The starting design is a 63-residue, three-helix minibinder set against serine/threonine-specific protein phosphatase 1 from Enterobacterales.

Target sequence: MDKPIPMTPIIYQRIDGAEYRHIYVVGDLHGCLSMLEEQLARVRFDAASDLLLSVGDLADRGPDCIGCLALIDEPWFICARGNHEQMAIDALNETNIERWLRNGGEWFYALEGEREVEARRLIHKTNQLPHVIEISTSQGIVVVAHADYTSDHYEFGKPLDGYQVIWNRDRVNNALAGRYQEISGAKAFYFGHTPVEHPQVFANQHYIDTGAVFGGYLTLQQIQ

Starting binder: SLLEILLELVKFVIESIKKGKIDLKTLRKLYKIIHKEPKKLSFKEQVKFYDKKEEIYDSIKKK

Predicted starting complex, target first:
């Protein structure tokens, strides 16, 4: 069914998991860099051979937003674009600054000097982040997105509403109410965005935002 | 409750924005203060605080 969409094309990235020893996916960071470092130490993560995938939401609310944003410079870290990345991008383009501030962007406006320059560089770089990551693994194709893949049939490159991919809670809310189904075309899907007290699995969708910044914990799951 | 007080403060801030009564510098300072208090809330209440702020904004914008 064709619908007239003002085209903001979503970005897909395809990764060959065979290039890596172990592959992990981590939930929303929100500046909780030391919690990530603790989890990476626990699994003895090796930056030379392993890969870390992130569901996005690297900054806002937590104590080390620049430190978490700086992960996007690392070759062992690949990140889906979250709604907090998009709010920061928009605010730097002078659009919806109040929305970012309402959602925890005030840390940025307190920066001065070299830290402000670095934060601007990193936020601009997040405009290159994919909305959807596909990775082939020893266990099958895995898909990572910030909030949802808003179709029941996965296909690499499929046009979707980018706003819904990073903001939508309809699938997870329906699933929490007992209404869910598989998304065909991949073995598993990993999402953040909607905080849950413990990781939730509904059919092949995994919700791994366990509220690190809210006094919960940071979920790190091995997928290879 | 602290959650209810914080949400009423957020509502006041959003209404003030709609009336054009707050500049960006003041808004930044207000949210910096407001966002320190949710750390005293439980996990569930912190999640609710951020979710409810979006609902409050949507309600006021539609009026």
């Amino acid at each position: 069914m064709d619908k007239p969409i003002p085209m903001t094309p979503i970005i897909y990235q395809r990764i060959d998991g065979a290039e890596y020893r172990h592959i992990y996916v981590v939930g929303d960071l929100h500046g909780c860099l030391s919690m990530l470092e603790e989890q990476l130490a626990r699994v003895r993560f090796d930056a030379a051979s392993d890969l870390l995938l992130s569901v996005g939401d690297l900054a806002d609310r937590g104590p080390d937003c620049i430190g978490c944003l700086a992960l996007i410079d690392e070759p062992w870290f690949i990140c889906a674009r979250g709604n907090h990345e998009q709010m920061a991008i928009d605010a730097l383009n002078e659009t919806n600054i109040e929305r970012w501030l309402r959602n925890g962007g005030e840390w940025f406006y307190a920066l001065e000097g070299e830290r402000e320059v670095e934060a601007r560089r990193l936020i601009h770089k997040t405009n290159q982040l994919p909305h959807v990551i596909e990775i082939s693994t020893s266990q099958g194709i895995v898909v990572v997105a910030h909030a949802d893949y808003t179709s029941d049939h996965y296909e690499f490159g499929k046009p979707l509403d980018g706003y819904q991919v990073i903001w939508n809670r309809d699938r997870v809310n329906n699933a929490l109410a007992g209404r869910y189904q598989e998304i065909s075309g991949a073995k598993a899907f990993y999402f953040g965005h909607t905080p849950v007290e413990h990781p939730q699995v509904f059919a092949n969708q995994h919700y791994i935002d366990t509220g690190a910044v809210f006094g919960g914990y940071l979920t790190l799951q091995q997928i290879q | 409750s602290l959650l209810e007080i914080l949400l009423e403060l957020v509502k006041f801030v959003i209404e003030s924005i709609k009336k054009g009564k707050i500049d960006l510098k003041t808004l930044r300072k207000l949210y910096k203060i407001i966002h320190k208090e949710p750390k005293k809330l439980s996990f569930k209440e912190q999640v609710k605080f951020y979710d409810k702020k979006e609902e409050i904004y949507d309600s006021i914008k539609k009026k």

The binder's second helix lies along the target's largely helical stretch from Ile97 to Tyr109. Its third helix places Phe43 among target loops around Phe214, while its Asp51 and Glu54 pair with target arginines.

Nothing here is measured in a laboratory: the structures are predicted, and each effect is judged from the computed interface. Each trial mutates the parent, the best binder so far.

## Trial 1: Lys32

What does alanine in place of Lys32, in helix 2, do? It is predicted to be very damaging. Contact with target Glu106 goes, and binder Leu24, Leu27 and Arg28 each lose packing, so the disturbance seems to extend along the helix. The parent stays.

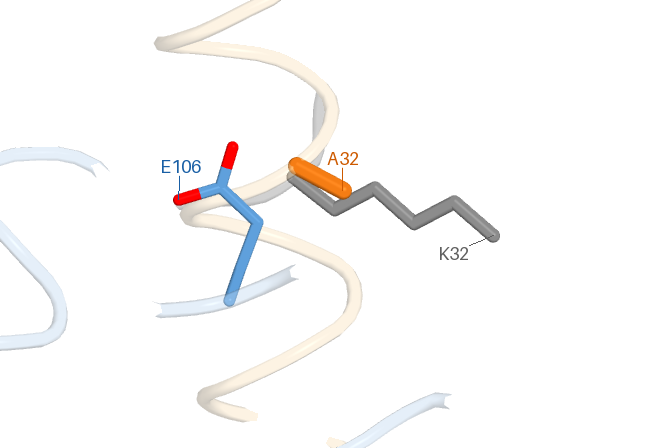
Alanine (orange) in place of Lys32 (gray), with target Glu106 (blue). Throughout, dashed lines are the polar contacts of just the one model drawn; the description keeps to bonds found in a majority of the models.

## Trial 2: Leu27

How does methionine fare in place of Leu27, in helix 2? The variant is predicted to bind far worse and is dropped. Leucine rests against target Glu98 and Leu101, whereas methionine only grazes target Tyr109 in a shifted pose. Both are hydrophobic, but a longer, unbranched chain may hold the helix in position less well.

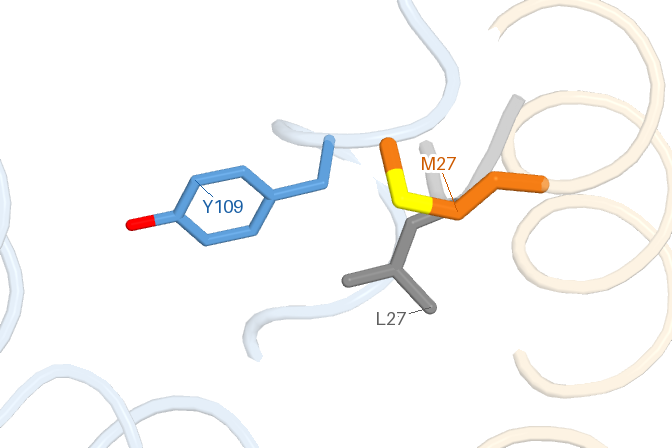
Methionine in place of Leu27 near target Tyr109, with the parent superimposed on the new pose.

## Trial 3: Lys53

What follows from tyrosine in place of Lys53, in helix 3? It is expected to hurt, so the parent stands. Both residues lie against target Arg102 and hydrogen-bond to its backbone, leaving no obvious local explanation. The cost may arise elsewhere, as binder Ile17 and Leu24 lose target Glu98 and Ile97, respectively.

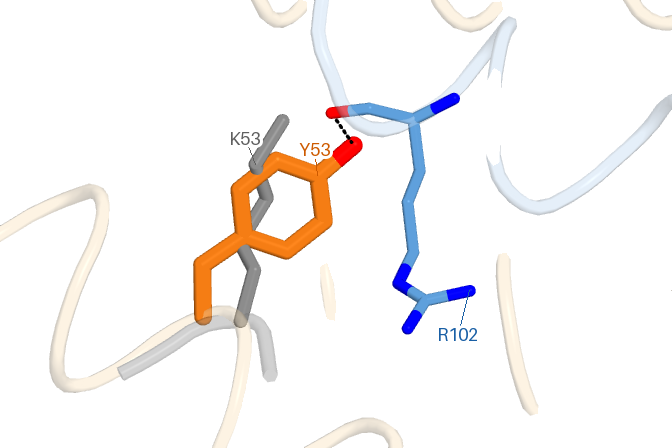
Tyrosine in place of Lys53, beside target Arg102.

## Trial 4: Tyr31, Phe43, Glu54

What happens with asparagine in place of Tyr31, threonine in place of Phe43 and aspartate in place of Glu54? The set is predicted to be severely damaging and is discarded. In the parent, Tyr31 hydrogen-bonds to target Glu98, Phe43 nestles among the loops, and Glu54 forms salt bridges with target Arg99 and Arg102. The variant cannot be placed reliably. Shorter side chains may fail to reach these partners, but no single mutation can be blamed.

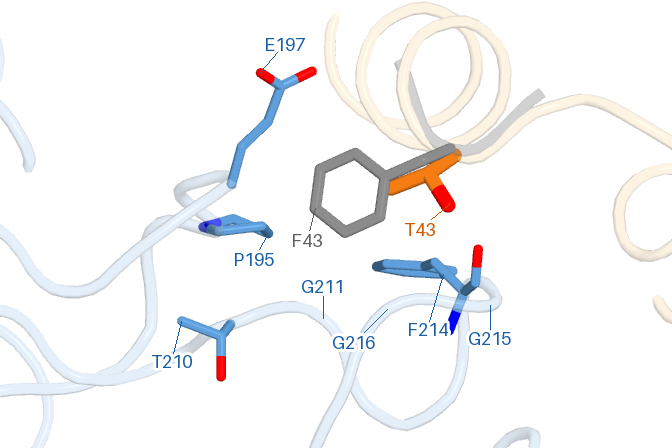
Threonine in place of Phe43, overlaid on the parent's pose near target Glu197, Thr210 and Phe214.

## Trial 5: Phe43

And asparagine in place of Phe43, alone? This is expected to hurt greatly and is not kept. Phenylalanine contacts target Val196, Glu197, Thr210, Gly211, Phe214 and Gly216; with asparagine, the binder's position becomes uncertain. A small polar amide probably cannot cover these loops as a broad hydrophobic ring does.

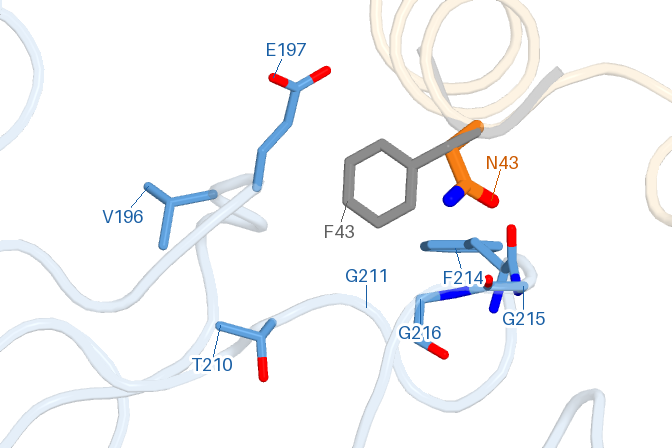
Asparagine in place of Phe43, overlaid on the parent's pose near target Val196, Thr210 and Phe214.

## Trial 6: Leu24, Tyr31, Tyr50

What of tryptophan in place of both Leu24 and Tyr50, with phenylalanine in place of Tyr31? Predicted binding is far worse, and the parent remains. Its Leu24 touches target Ile97, and its Tyr50 lies against target Arg61 and Phe214. Tryptophans might crowd these sites, and phenylalanine lacks a hydroxyl to offer target Glu98, but the variant yields no dependable structure to check these ideas against.

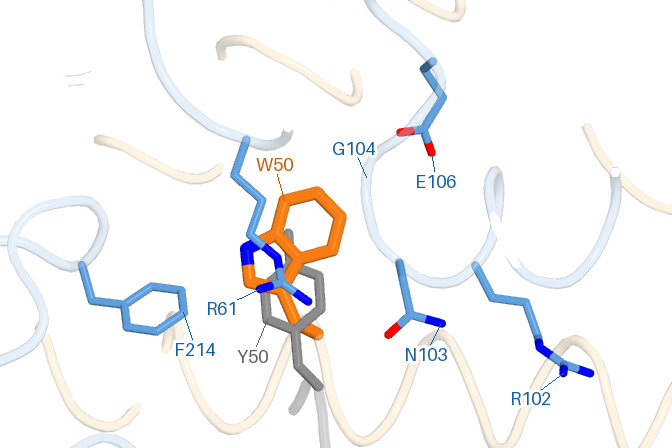
Tryptophan in place of Tyr50, with target Arg61, Arg102 and Phe214.

## Trial 7: Lys19, Lys32, Asp58

What comes of arginine in place of Lys19, alanine in place of Lys32 and glutamate in place of Asp58, one in each helix? Together they are predicted to be advantageous, and this becomes the parent. Ala32 touches target Glu106 as lysine did, positions 19 and 58 have no lasting target contact before or after, and binder Glu54 loses its salt bridge to target Arg99. These contacts do not explain the gain. Since Ala32 alone fares badly, its effect appears to depend on context.

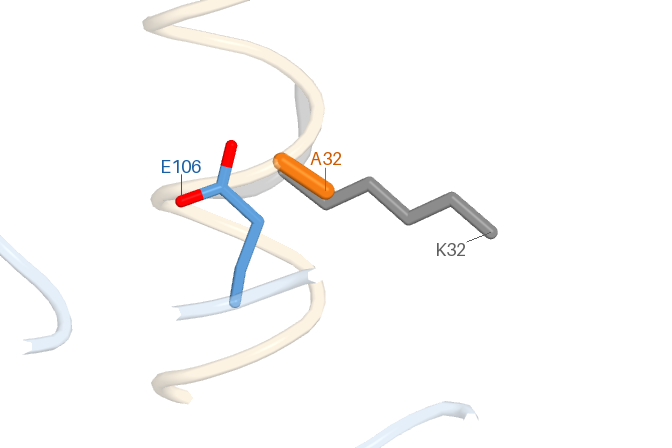
Alanine in place of Lys32, next to target Glu106.

## Trial 8: Ile17

How does helix 1 take arginine in place of Ile17? The mutation is predicted to be highly damaging and is set aside. Isoleucine leans on target Glu98; arginine instead pairs with target Glu94 and touches Tyr109. The binder shifts, and its Leu27 and Arg28 lose target Leu101. The new salt bridge apparently cannot repay the lost packing.

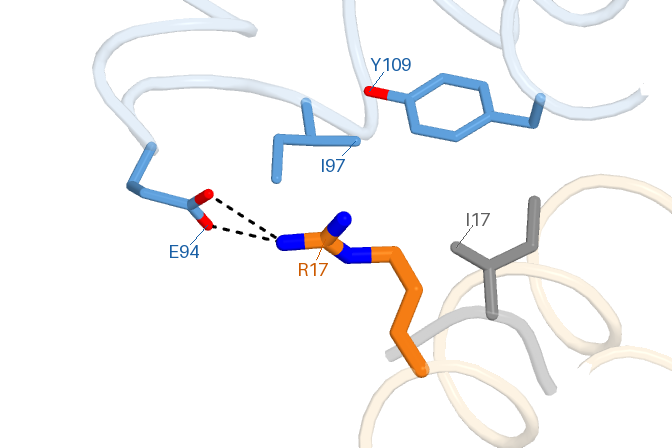
Arginine in place of Ile17 near target Glu94, Ile97 and Tyr109, with the parent superimposed on the new pose.

## Trial 9: Arg28

What is the effect of isoleucine in place of Arg28, in helix 2? It is expected to help and is carried forward. Both side chains contact target Leu101 and Tyr109. A compact hydrophobic group plausibly suits this largely nonpolar patch better than a flexible, charged one.

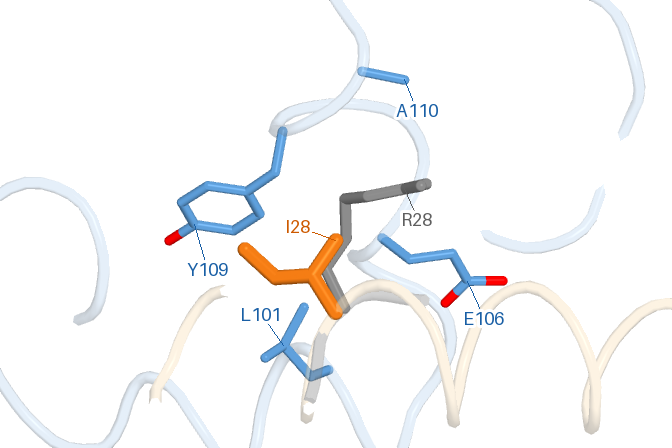
Isoleucine in place of Arg28, with target Leu101 and Tyr109.

## Trial 10: Lys63

What about glutamate in place of Lys63, at the binder's end? It is predicted to be tolerated, with no clear gain, so the parent stays. Neither residue steadily contacts the target, which probably explains why reversing the charge matters so little.

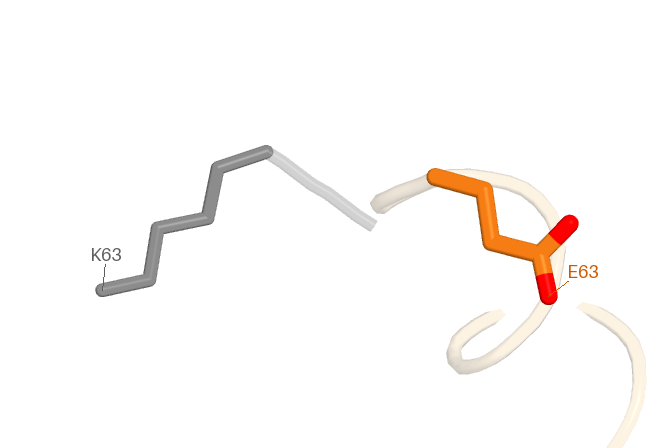
Glutamate in place of Lys63, with the parent superimposed on the new pose and no target residue nearby.

## Trial 11: Tyr31, Lys39, Asp51

What results from arginine in place of Tyr31, tyrosine in place of Lys39 and alanine in place of Asp51? The variant is predicted to bind far worse and is dropped. In the parent, Tyr31 sits against target Glu98, Leu101 and Arg102, Lys39 hydrogen-bonds to target Arg61's backbone, and Asp51 pairs with target Arg169. Alanine cannot form that salt bridge, and arginine might repel Arg102, but no trustworthy pose emerges and the causes cannot be separated.

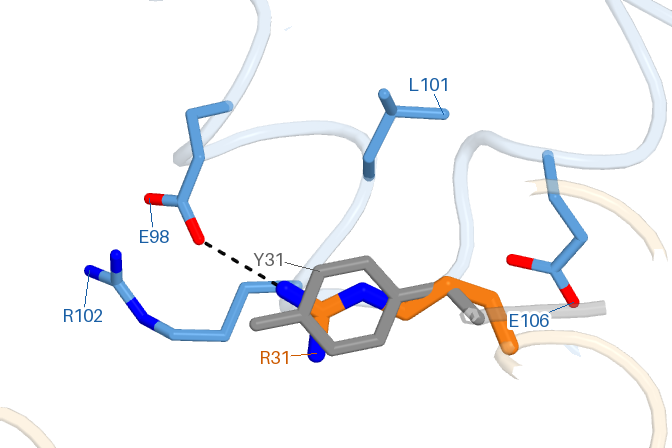
Arginine in place of Tyr31, with target Glu98, Leu101 and Arg102.

## Trial 12: Tyr57

How does alanine do in place of Tyr57, in helix 3? Predicted binding is about the same, and tyrosine is retained. Alanine still touches target Arg102, and binder Glu54 regains its salt bridge to target Arg99. The ring seems dispensable in this parent.

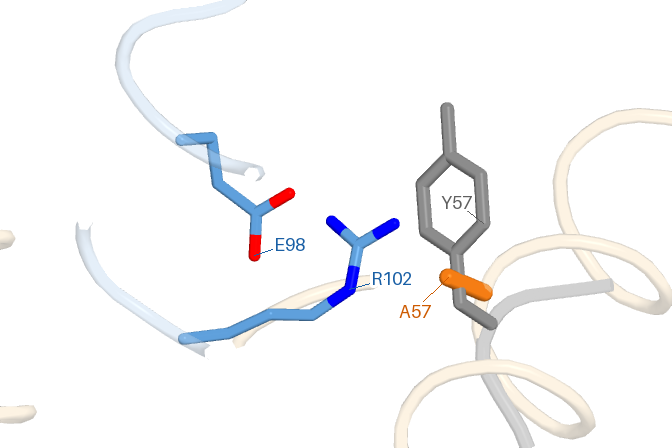
Alanine in place of Tyr57, near target Glu98 and Arg102.

## Trial 13: Lys21, His35, Lys53

What happens with glutamate in place of Lys21, asparagine in place of His35 and alanine in place of Lys53? The combination is predicted to bind better and becomes the parent. Asn35 keeps histidine's hydrogen bond to target Glu106 but bonds to the target backbone at Leu101 instead of Arg102. Ala53 only brushes Arg102, giving up lysine's hydrogen bond, and loop position 21 still has no steady partner. Binder Ile14, Phe43 and Glu54 gain contacts with target Arg102, Pro195 and Arg99, respectively. Smaller side chains may let the binder settle around Arg102, though no mutation can be credited individually.

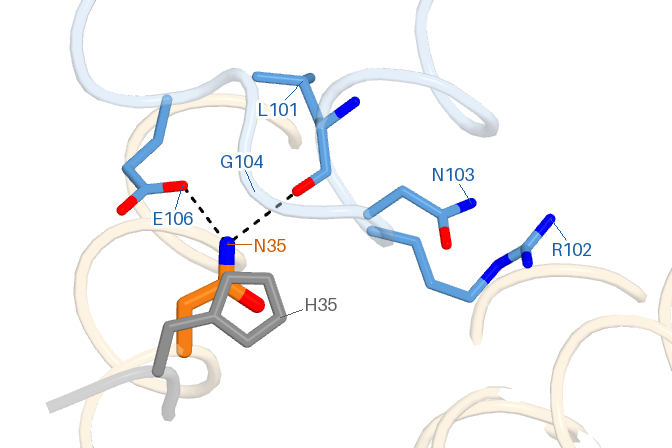
Asparagine in place of His35, with target Leu101, Arg102 and Glu106.

## Trial 14: Leu27

What does isoleucine in place of Leu27 do? It is predicted to be tolerated, without benefit, so leucine stays. Contact with target Glu98 and Leu101 becomes marginal, and binder Tyr57 loses a hydrogen bond to target Asn96. Given methionine's result in an earlier parent, a compact, branched shape may matter more here than close contact.

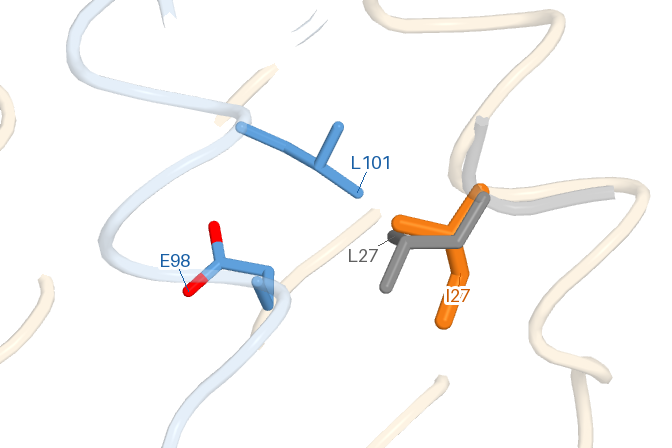
Isoleucine in place of Leu27, beside target Glu98 and Leu101.

## Trial 15: Val10, Tyr31, Asn35

What follows from arginine in place of Val10, glutamine in place of Tyr31 and methionine in place of Asn35? They are expected to hurt badly and are not adopted. Arg10 touches target Arg102 as valine did, bringing like charges close. Gln31 hydrogen-bonds to the target's Leu101 backbone rather than Glu98, and Met35 touches target Glu106 without asparagine's hydrogen bond. Binder Glu54 trades target Arg99 and Arg102 for Arg169. Any of these changes could contribute.

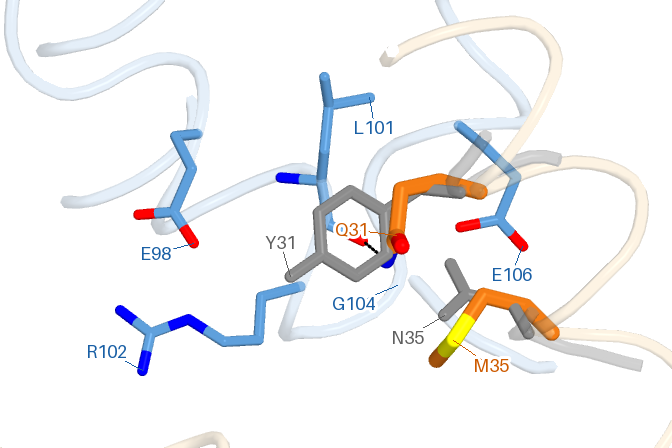
Glutamine in place of Tyr31 and methionine in place of Asn35, with target Glu98, Leu101 and Glu106.

## What the target wants

The best design comes from trial 13 and is predicted to bind far better than the start, with a confidently modelled interface. It carries Arg19, Glu21, Ile28, Ala32, Asn35, Ala53 and Glu58.

Final binder: SLLEILLELVKFVIESIKRGEIDLKTLIKLYAIINKEPKKLSFKEQVKFYDKAEEIYESIKKK

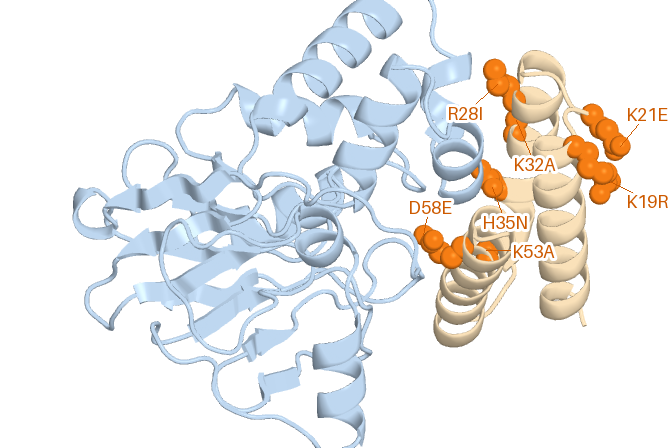
The final complex, with the target pale blue, the binder pale orange and mutated side chains as orange spheres.

Along the target's Ile97 to Tyr109 stretch, the predictions favor branched hydrophobic residues at binder positions 17, 24, 27 and 28, tyrosine at 31 to reach target Glu98, and a hydrogen-bond donor at 35 for target Glu106. Every replacement of Tyr31 fares badly, though always alongside other mutations.

At the target loops around Phe214, they favor phenylalanine at binder position 43, supported by Val47 and Tyr50. Acidic residues on the same helix complement the target's arginines: in the final model, binder Asp51 pairs with Arg169, Glu54 with Arg99 and Arg102, and Glu58 with Arg99.

The predictions disfavor a small polar residue at binder position 43, arginine at 17, methionine at 27, tyrosine at 53, and alanine at 32 as a lone change to the start. Positions 57 and 63 appear more forgiving.